User: The target is an ATPase from Flavobacteriaceae.

Target sequence: MEQKTKIKAEEGKQELLITREFNLPVESLYKAYKDKELFAKWMGTNLLDFEFKEYGKYHFETRSPTGDLMFSGKGAFHSLIPNKMIVRTFEMDVFSLPPQLEFLNFKAITGEKSILTMHIIFKSAEIRNELLKKPFTIGFDLAHHRLEAIMNTNK

Starting minibinder: MMSLLELLEELSKNEYNAKEVAEILEDYLEKLEYRVKNGEVDSELAEKQIKMLRDFIAFLKEAVEKGDEGNPWFMVFMAFEEKIKKLEEEFR

This is the structural model for those sequences.
């Protein structure tokens, strides 16, 4: 499977840019991030909170079959522009990292293709670089392949 | 016997799927359990690793049943590696 996720991380910066194209209309791509049930499905997580509004909170988790916590993430939405932008904070419990600020920009390429650009700002370049040592783009791309499959199945 | 952290770091550098990772970790778990039973390693750290391994392997097996596209197994794998790293640092 070809990885479609591209990363740009300039040396010495506390930010990174993640870009991925989708074979989806921009409205479908945005809906996958907005709709509680769709978000949980393509992320493969259990949603504890998901208030898609300015200053709404979100919180998701993945548990093992025995009930132990494997992974969790949470944050808050700040600015929402339909089919164009989501601004949110995000933090992951397991990495003990401070919140990061995420600007998700949604653009149509054609009526059936779109592009997501995530601009992520970290507390420091050192924190960003620790995250970059992990192959997180593999997980990011796998989740987005599922997003694409789910949204295309519902056409 | 390489450390659990060293094994996880090696696995994360390769393109193993969830099933392959589960099989490799099951083999490691069996060997670790044997060494603990025979008094060959410090039991406190190893018993914590065994508990965490069993839990993660159970997650991976469930993920395989659901299909790779439908589960976050790789994100969970990275989280597991970090937890093991912190555990091993605690026992230095």
């Amino acid at each position: 499977m070809e990885q479609k996720t591209k990363i740009k991380a300039e040396e010495g910066k506390q930010e990174l840019l993640i870009t991925r194209e989708f074979n989806l209309p921009v409205e479908s791509l945005y809906k996958a991030y907005k709709d509680k049930e769709l978000f949980a499905k393509w992320m493969g997580t259990n949603l504890l909170d998901f208030e898609f509004k300015e200053y709404g909170k979100y919180h998701f988790e993945t548990r093992s079959p025995t009930g132990d916590l494997m992974f969790s993430g949470k944050g808050a939405f700040h600015s929402l522009i339909p089919n164009k932008m989501i601004v949110r904070t995000f933090e992951m419990d397991v990495f003990s990292l401070p919140p990061q600020l995420e600007f998700l920009n949604f653009k149509a390429i054609t009526g059936e293709k779109s592009i997501l650009t995530m601009h992520i700002i970290f507390k420091s370049a050192e924190i960003r670089n620790e995250l970059l040592k992990k192959p997180f783009t593999i997980g990011f791309d796998l989740a987005h392949h599922r997003l694409e499959a789910i949204m295309n199945t519902n056409k | 016997m390489m450390s659990l952290l060293e094994l996880l770091e090696e696995l994360s550098k390769n393109e193993y799927n969830a099933k392959e990772v589960a099989e490799i970790l099951e083999d490691y778990l069996e060997k670790l359990e044997y060494r603990v039973k025979n008094g060959e390693v410090d039991s406190e750290l190893a018993e914590k690793q065994i508990k965490m391994l069993r839990d993660f392997i159970a997650f991976l097996k469930e993920a395989v049943e659901k299909g790779d596209e439908g589960n976050p197994w790789f994100m969970v794998f990275m989280a597991f590696e970090e937890k093991i790293k912190k555990l091993e640092e605690e026992f230095r």

Advisor: Every structure and every effect on binding described here is computed, not measured.

User: How does D55N+E69Y+F74M+V76N fare? Binder D55 hydrogen-bonds to target S64 and T66, near target D68. E69 grazes target R146, F74 meets target P135, I138 and G139, and V76 meets target T62 and M70.

Advisor: It underperforms the starting design in silico, so the start remains the baseline. N55 trades its bond to target S64 for one to D68, Y69 has no stable contact, and M74 loses target I138. N76 bonds to target T62, but partly burying its polar amide may be costly.

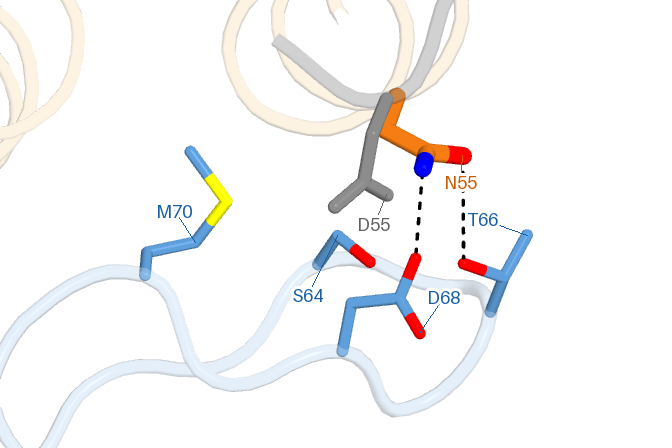
D55N near target S64, T66 and D68, with the old side chain gray, the new one orange and target residues blue. The close-ups each come from a single predicted structure, whose polar contacts are dashed; the text goes by what most predictions agree on, which may be fewer bonds.

User: What about E15R+K51R+F59Y+M75F? Binder E15 and K51 have no lasting contacts, F59 lies against target T62 and S64, and M75 against target F71 and M92.

Advisor: This design outperforms the baseline in silico and replaces it. Both arginines stay free, and Y59 keeps the same partners. F75 leaves target M92 and spans F71, G139 and F140. A flat ring suits aromatic neighbors and the backbone exposed at a glycine, so F75 plausibly contributes, though it is not isolated.

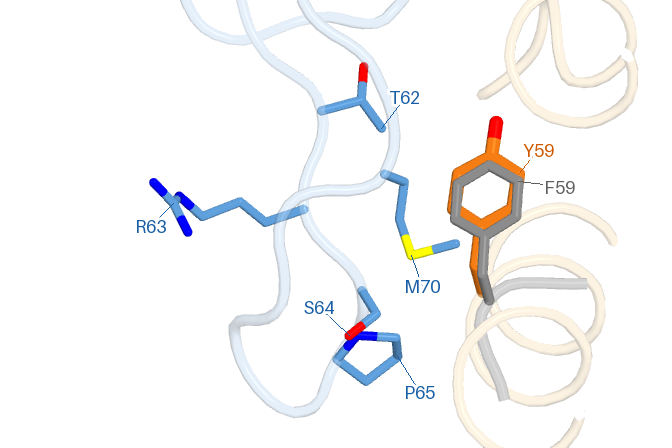
F59Y beside target T62, S64 and M70.

User: And F74V+F75Y+K83A+K86M? Binder F74 touches target P135 and I138, and F75 target F71, G139 and F140. K83 bonds to the target backbone at L69 and M70, and K86 to target S96 and the V94 backbone.

Advisor: In silico it underperforms by a wide margin. V74 trades target I138 for G139, and Y75 bonds to the target's F140 backbone. A83 and M86 only brush target V94, so the lost lysine hydrogen bonds are a likely cost.

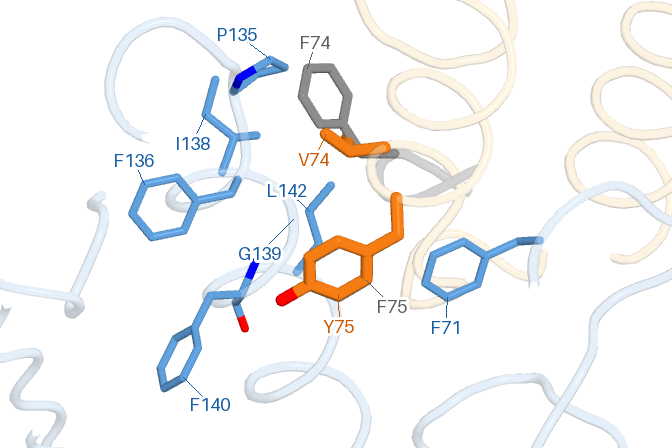
F75Y and F74V among target F71, P135, G139 and F140.

User: What does D55S+M78I do? Binder D55 now bonds to target T66, still near target D68, while M78 rests on target P135 and F136.

Advisor: The pair outperforms in silico and becomes the baseline. S55 hydrogen-bonds to target S64, T66 and D68, and I78 adds target F95 and K134. Serine probably suits this polar loop by offering a small donor without charge repulsion, though either mutation could drive the gain.

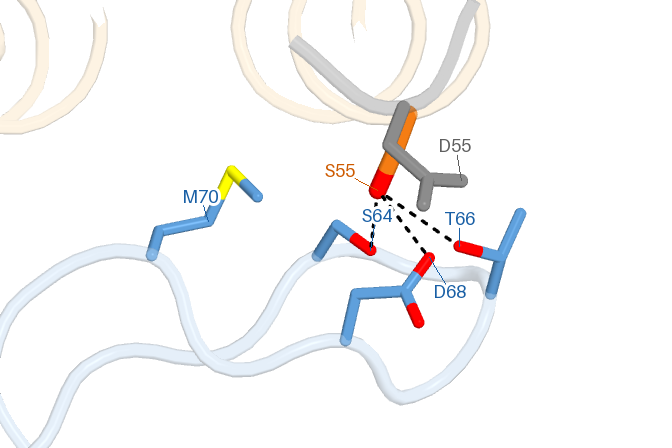
D55S with target S64, T66 and D68.

User: How about F56W+I78M? Binder F56 touches target M70, and I78 target F95, K134, P135 and F136.

Advisor: The design heavily underperforms the baseline in silico. Both replacements keep the same partners, so the contacts don't explain it. Tryptophan's bulk or methionine's flexibility could be responsible.

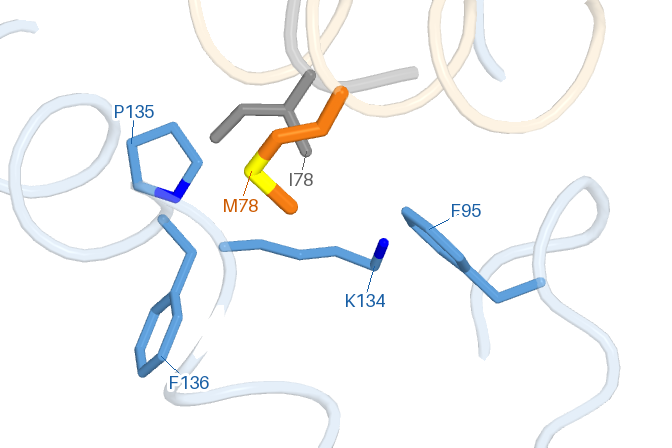
I78M against target F95, K134, P135 and F136.

User: What happens with F74V+I78A? Binder F74 sits on target P135 and I138, beside I78's patch around target F136.

Advisor: It ties in silico, and the baseline stays. V74 keeps both partners, while A78 retains only target F136. Binder K86 regains a bond to target S96, which may compensate. Broad contact at position 78 seems dispensable in this combination.

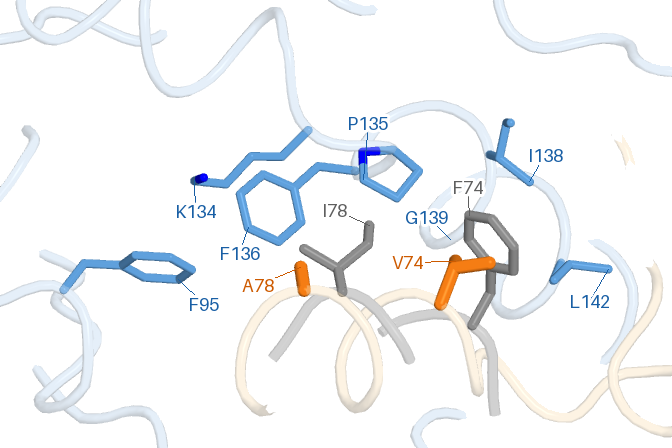
I78A and F74V near target F95, P135, F136 and I138.

User: And F75H+E82D? Binder F75 contacts target F71, F136, G139 and F140. E82 touches target V94 and F95 and forms a salt bridge with target K134.

Advisor: This one underperforms in silico. H75 loses target F136 and F140, and D82 keeps only target F95. Histidine is probably too small and polar for this pocket, and aspartate too short for the salt bridge.

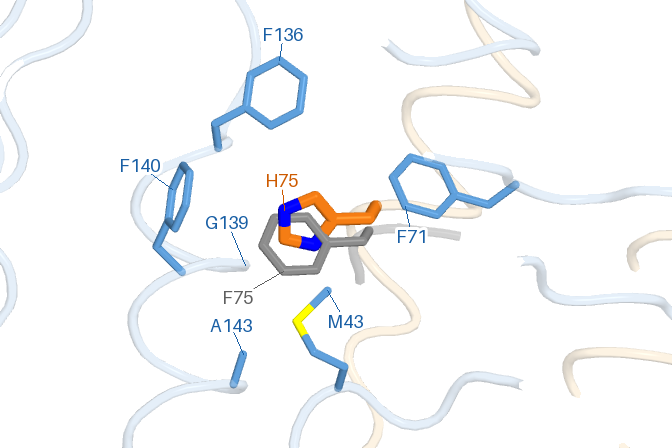
H75 replacing F75 near target F71, F136, G139 and F140.

User: What of R15Y+E69P+F75S+K85I? Binder R15 and E69 skim target Q3 and R146 respectively, F75 fills the aromatic pocket, and K85 has no regular partner.

Advisor: Together they underperform the baseline in silico. Y15, P69 and I85 make no lasting contact, and S75 hardly reaches target G139. The emptied pocket is the likeliest cause.

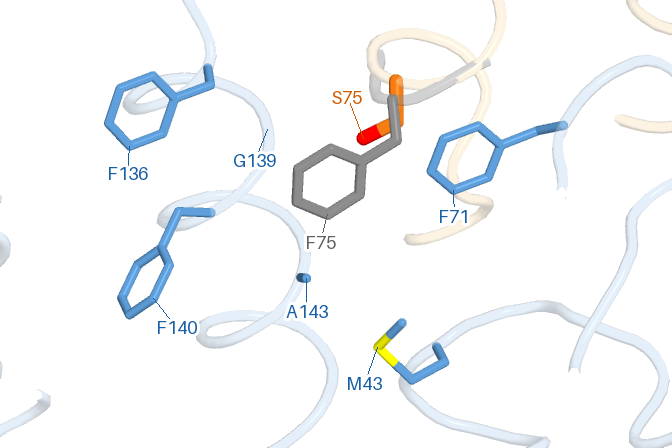
F75S amid target F71, F136, G139 and F140.

User: How does S55R+E62D compare? Binder S55 bonds to target S64, T66 and D68, and E62 leans on target P65.

Advisor: It underperforms in silico. D62 still meets target P65, and R55 forms a salt bridge with target D68, but serine's hydrogen bonds are gone. An exposed charge pair may not repay the loss of that close fit.

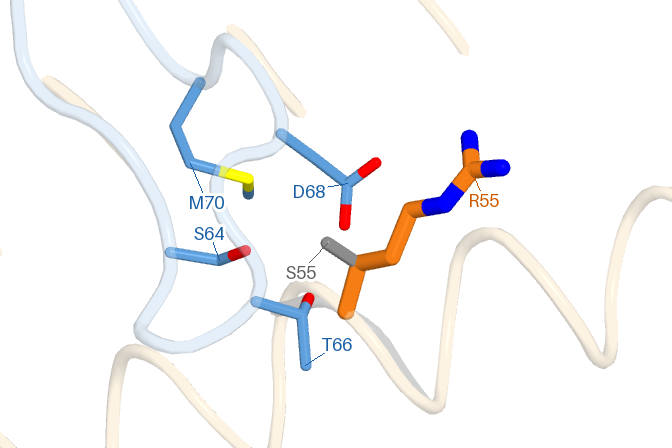
S55R beside target S64, T66 and D68.

User: What about E62W+P72M? Binder E62 touches target P65, and P72 target M43 and A143.

Advisor: The result is level in silico, so neither mutation is kept. W62 still meets only target P65, and M72 exchanges target A143 for F71. The extra bulk seems to rearrange contacts with no net benefit.

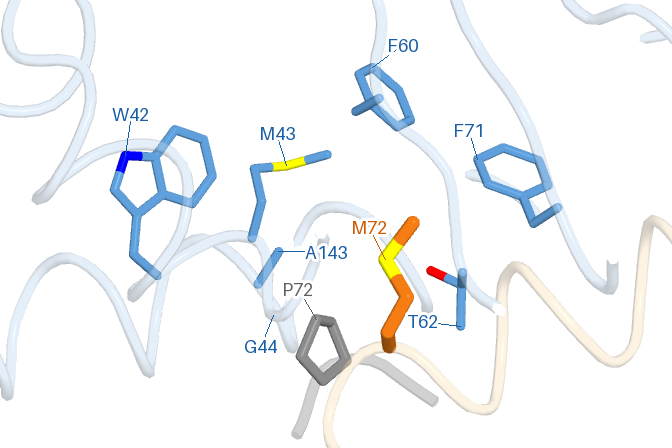
P72M near target M43, F71 and A143.

User: And E62P+F74E? Binder E62 borders target P65, and F74 target P135 and I138.

Advisor: In silico, this pair underperforms. P62 loses its contact, and E74 shifts from target P135 toward G139, still touching I138. Proline may distort the binder's helix, while glutamate brings charge onto a nonpolar surface.

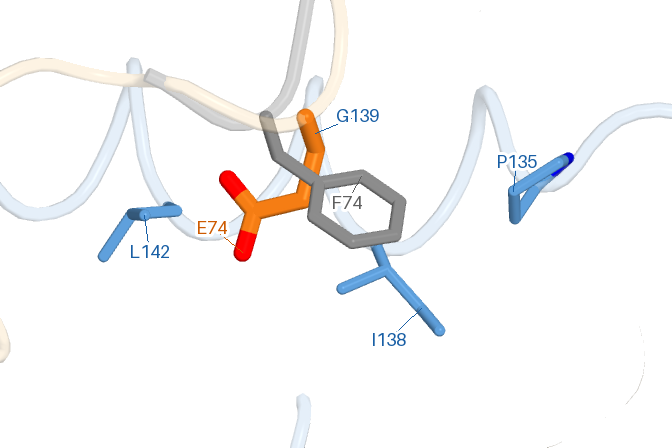
F74E by target P135, I138 and G139.

User: What does N71H+F74V give? Binder N71 just reaches target R146, and F74 covers target P135 and I138.

Advisor: It outperforms in silico, and both mutations join the baseline. H71 lightly touches target G44, L142 and R146, and V74 meets target P135 and G139. Binder S12 now reaches target P135, and binder R15 engages target Q3 and I138. The smaller valine may let them approach, though it brought no net gain alongside I78A, so its partner mutation may matter.

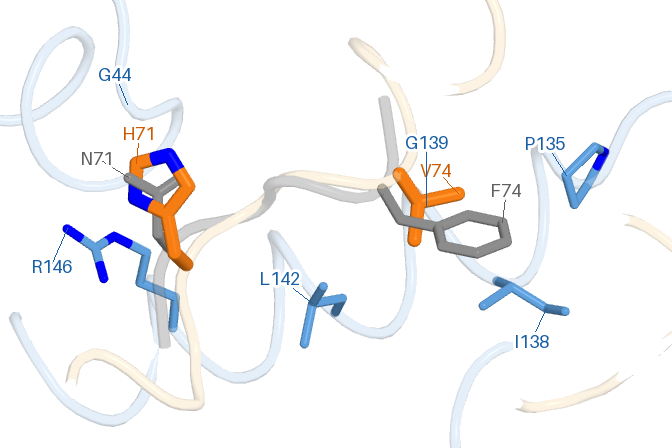
F74V and N71H with target G44, P135, G139, L142 and R146.

User: How does A58W+F75L do? Binder A58 touches target P65, and F75 now contacts target M43, F71, F136, G139 and F140.

Advisor: It underperforms the new baseline sharply in silico. W58 adds target T66, but L75 keeps only target F71 and G139. Leucine probably underfills the pocket, and tryptophan may crowd the target loop.

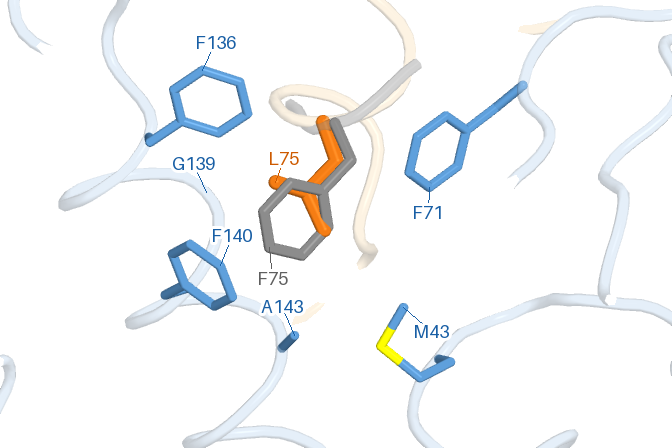
F75L among target M43, F71, F136, G139 and F140.

User: And F75L+F80Y? Binder F75 occupies that same pocket, while F80 grazes target M70.

Advisor: This design also underperforms in silico, though less severely. Y80 remains peripheral, and L75 loses target M43 and F140. That suggests hydrophobicity alone cannot replace the ring's size and shape.

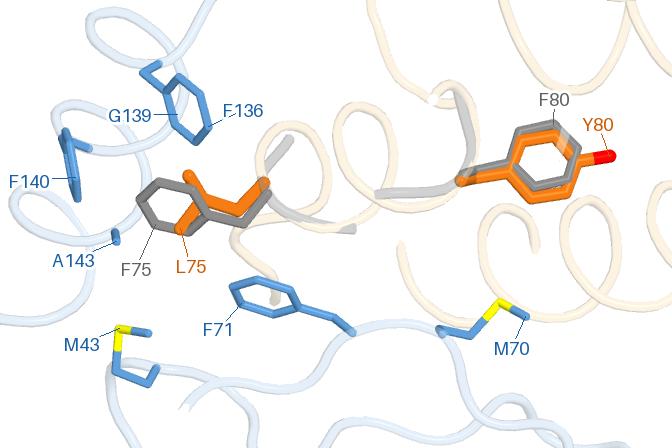
F75L and F80Y near target M43, M70, F71 and F140.

User: What about Y59R+E82A+K83R+K86M? Binder Y59 lies on target T62 and S64, E82 pairs with target K134, and both lysines bond to the target's backbone.

Advisor: It drastically underperforms in silico. The prediction settles on no reliable arrangement, so new contacts cannot be read. Changing several anchors at once may be too disruptive.

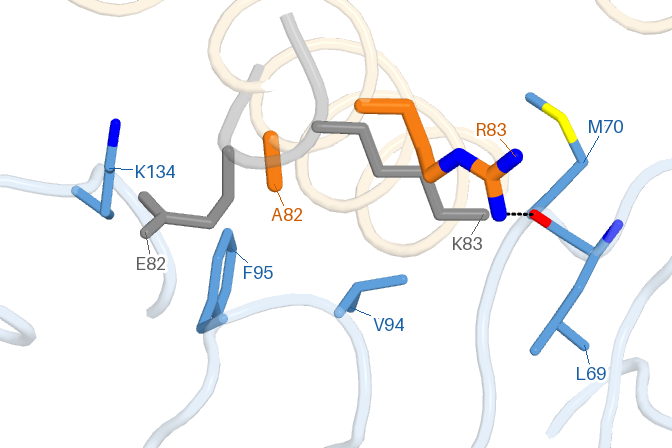
K83R and E82A with target L69, M70, V94 and K134.

User: How about R15Y+E62N+V74F+F75Q? Binder R15 engages target Q3 and I138, E62 target P65, V74 target P135 and G139, and F75 the aromatic pocket.

Advisor: The design underperforms by a large margin in silico. Y15 loses the bond to target Q3, N62 keeps target P65, and F74 returns to target I138 as binder S12 disengages. Q75 bonds to the target's G139 backbone but loses M43, F136 and F140, probably a poor exchange in a nonpolar site.

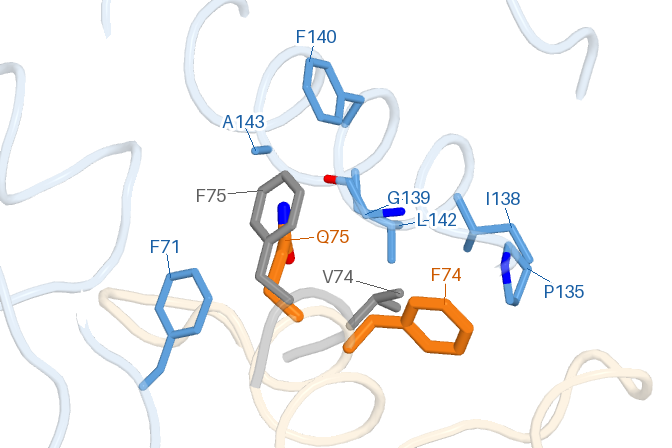
F75Q and V74F near target F71, P135, I138, G139 and F140.

User: And F56L+A79L? Binder F56 rests against target M70, and A79 against target F71.

Advisor: It underperforms in silico. L56 keeps target M70, and L79 adds target V94 and F95, yet binder F75 loses target M43 and binder R15 its bond to target Q3. The larger residue at 79 may wedge the surfaces apart, though F56L could contribute.

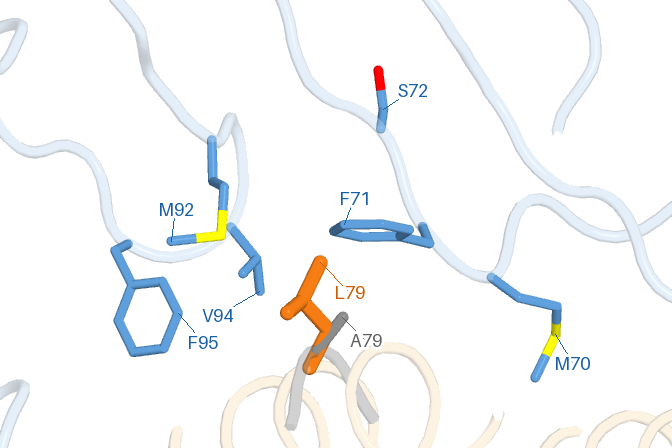
A79L beside target F71, V94 and F95.

User: Which design is best overall, and what does this target want?

Advisor: The best carries E15R+K51R+D55S+F59Y+N71H+F74V+M75F+M78I. It far outperforms the start in silico, with a confidently predicted interface.

Its sequence: MMSLLELLEELSKNRYNAKEVAEILEDYLEKLEYRVKNGEVDSELAEKQIRMLRSFIAYLKEAVEKGDEGHPWVFVFIAFEEKIKKLEEEFR

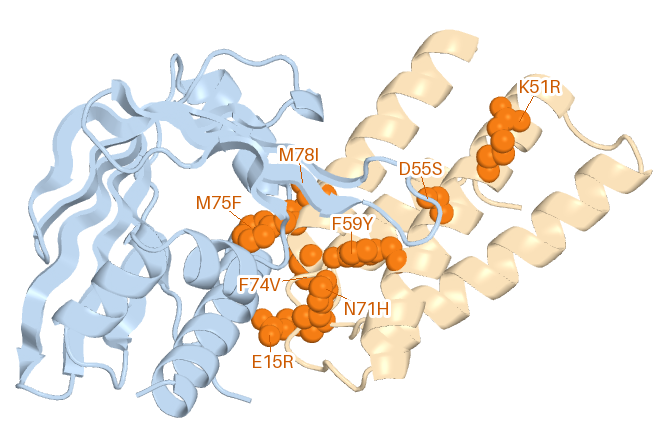
The final complex, with the target pale blue, the binder pale orange and side chains that differ from the start as orange spheres.

Since mutations came in groups, individual preferences are inferences. The predictions favor phenylalanine at binder position 75, among target M43, F71, F136, G139 and F140. Around it they favor compact nonpolar residues, V74, I78 and A79, although alanine at 78 is tolerated alongside V74.

At the edges, they favor binder S55 for the target's S64, T66 and D68 loop, with aromatic F56 and Y59 against target M70 and T62 respectively. Long, charged binder residues complete the interface: E82 reaches target K134, K83 and K86 reach the target's backbone, and R15 reaches target Q3.

The predictions disfavor smaller or more polar residues at binder position 75, charge at 55 or 74, added bulk at 56, 58 or 79, and giving up the polar contacts at 82, 83 and 86.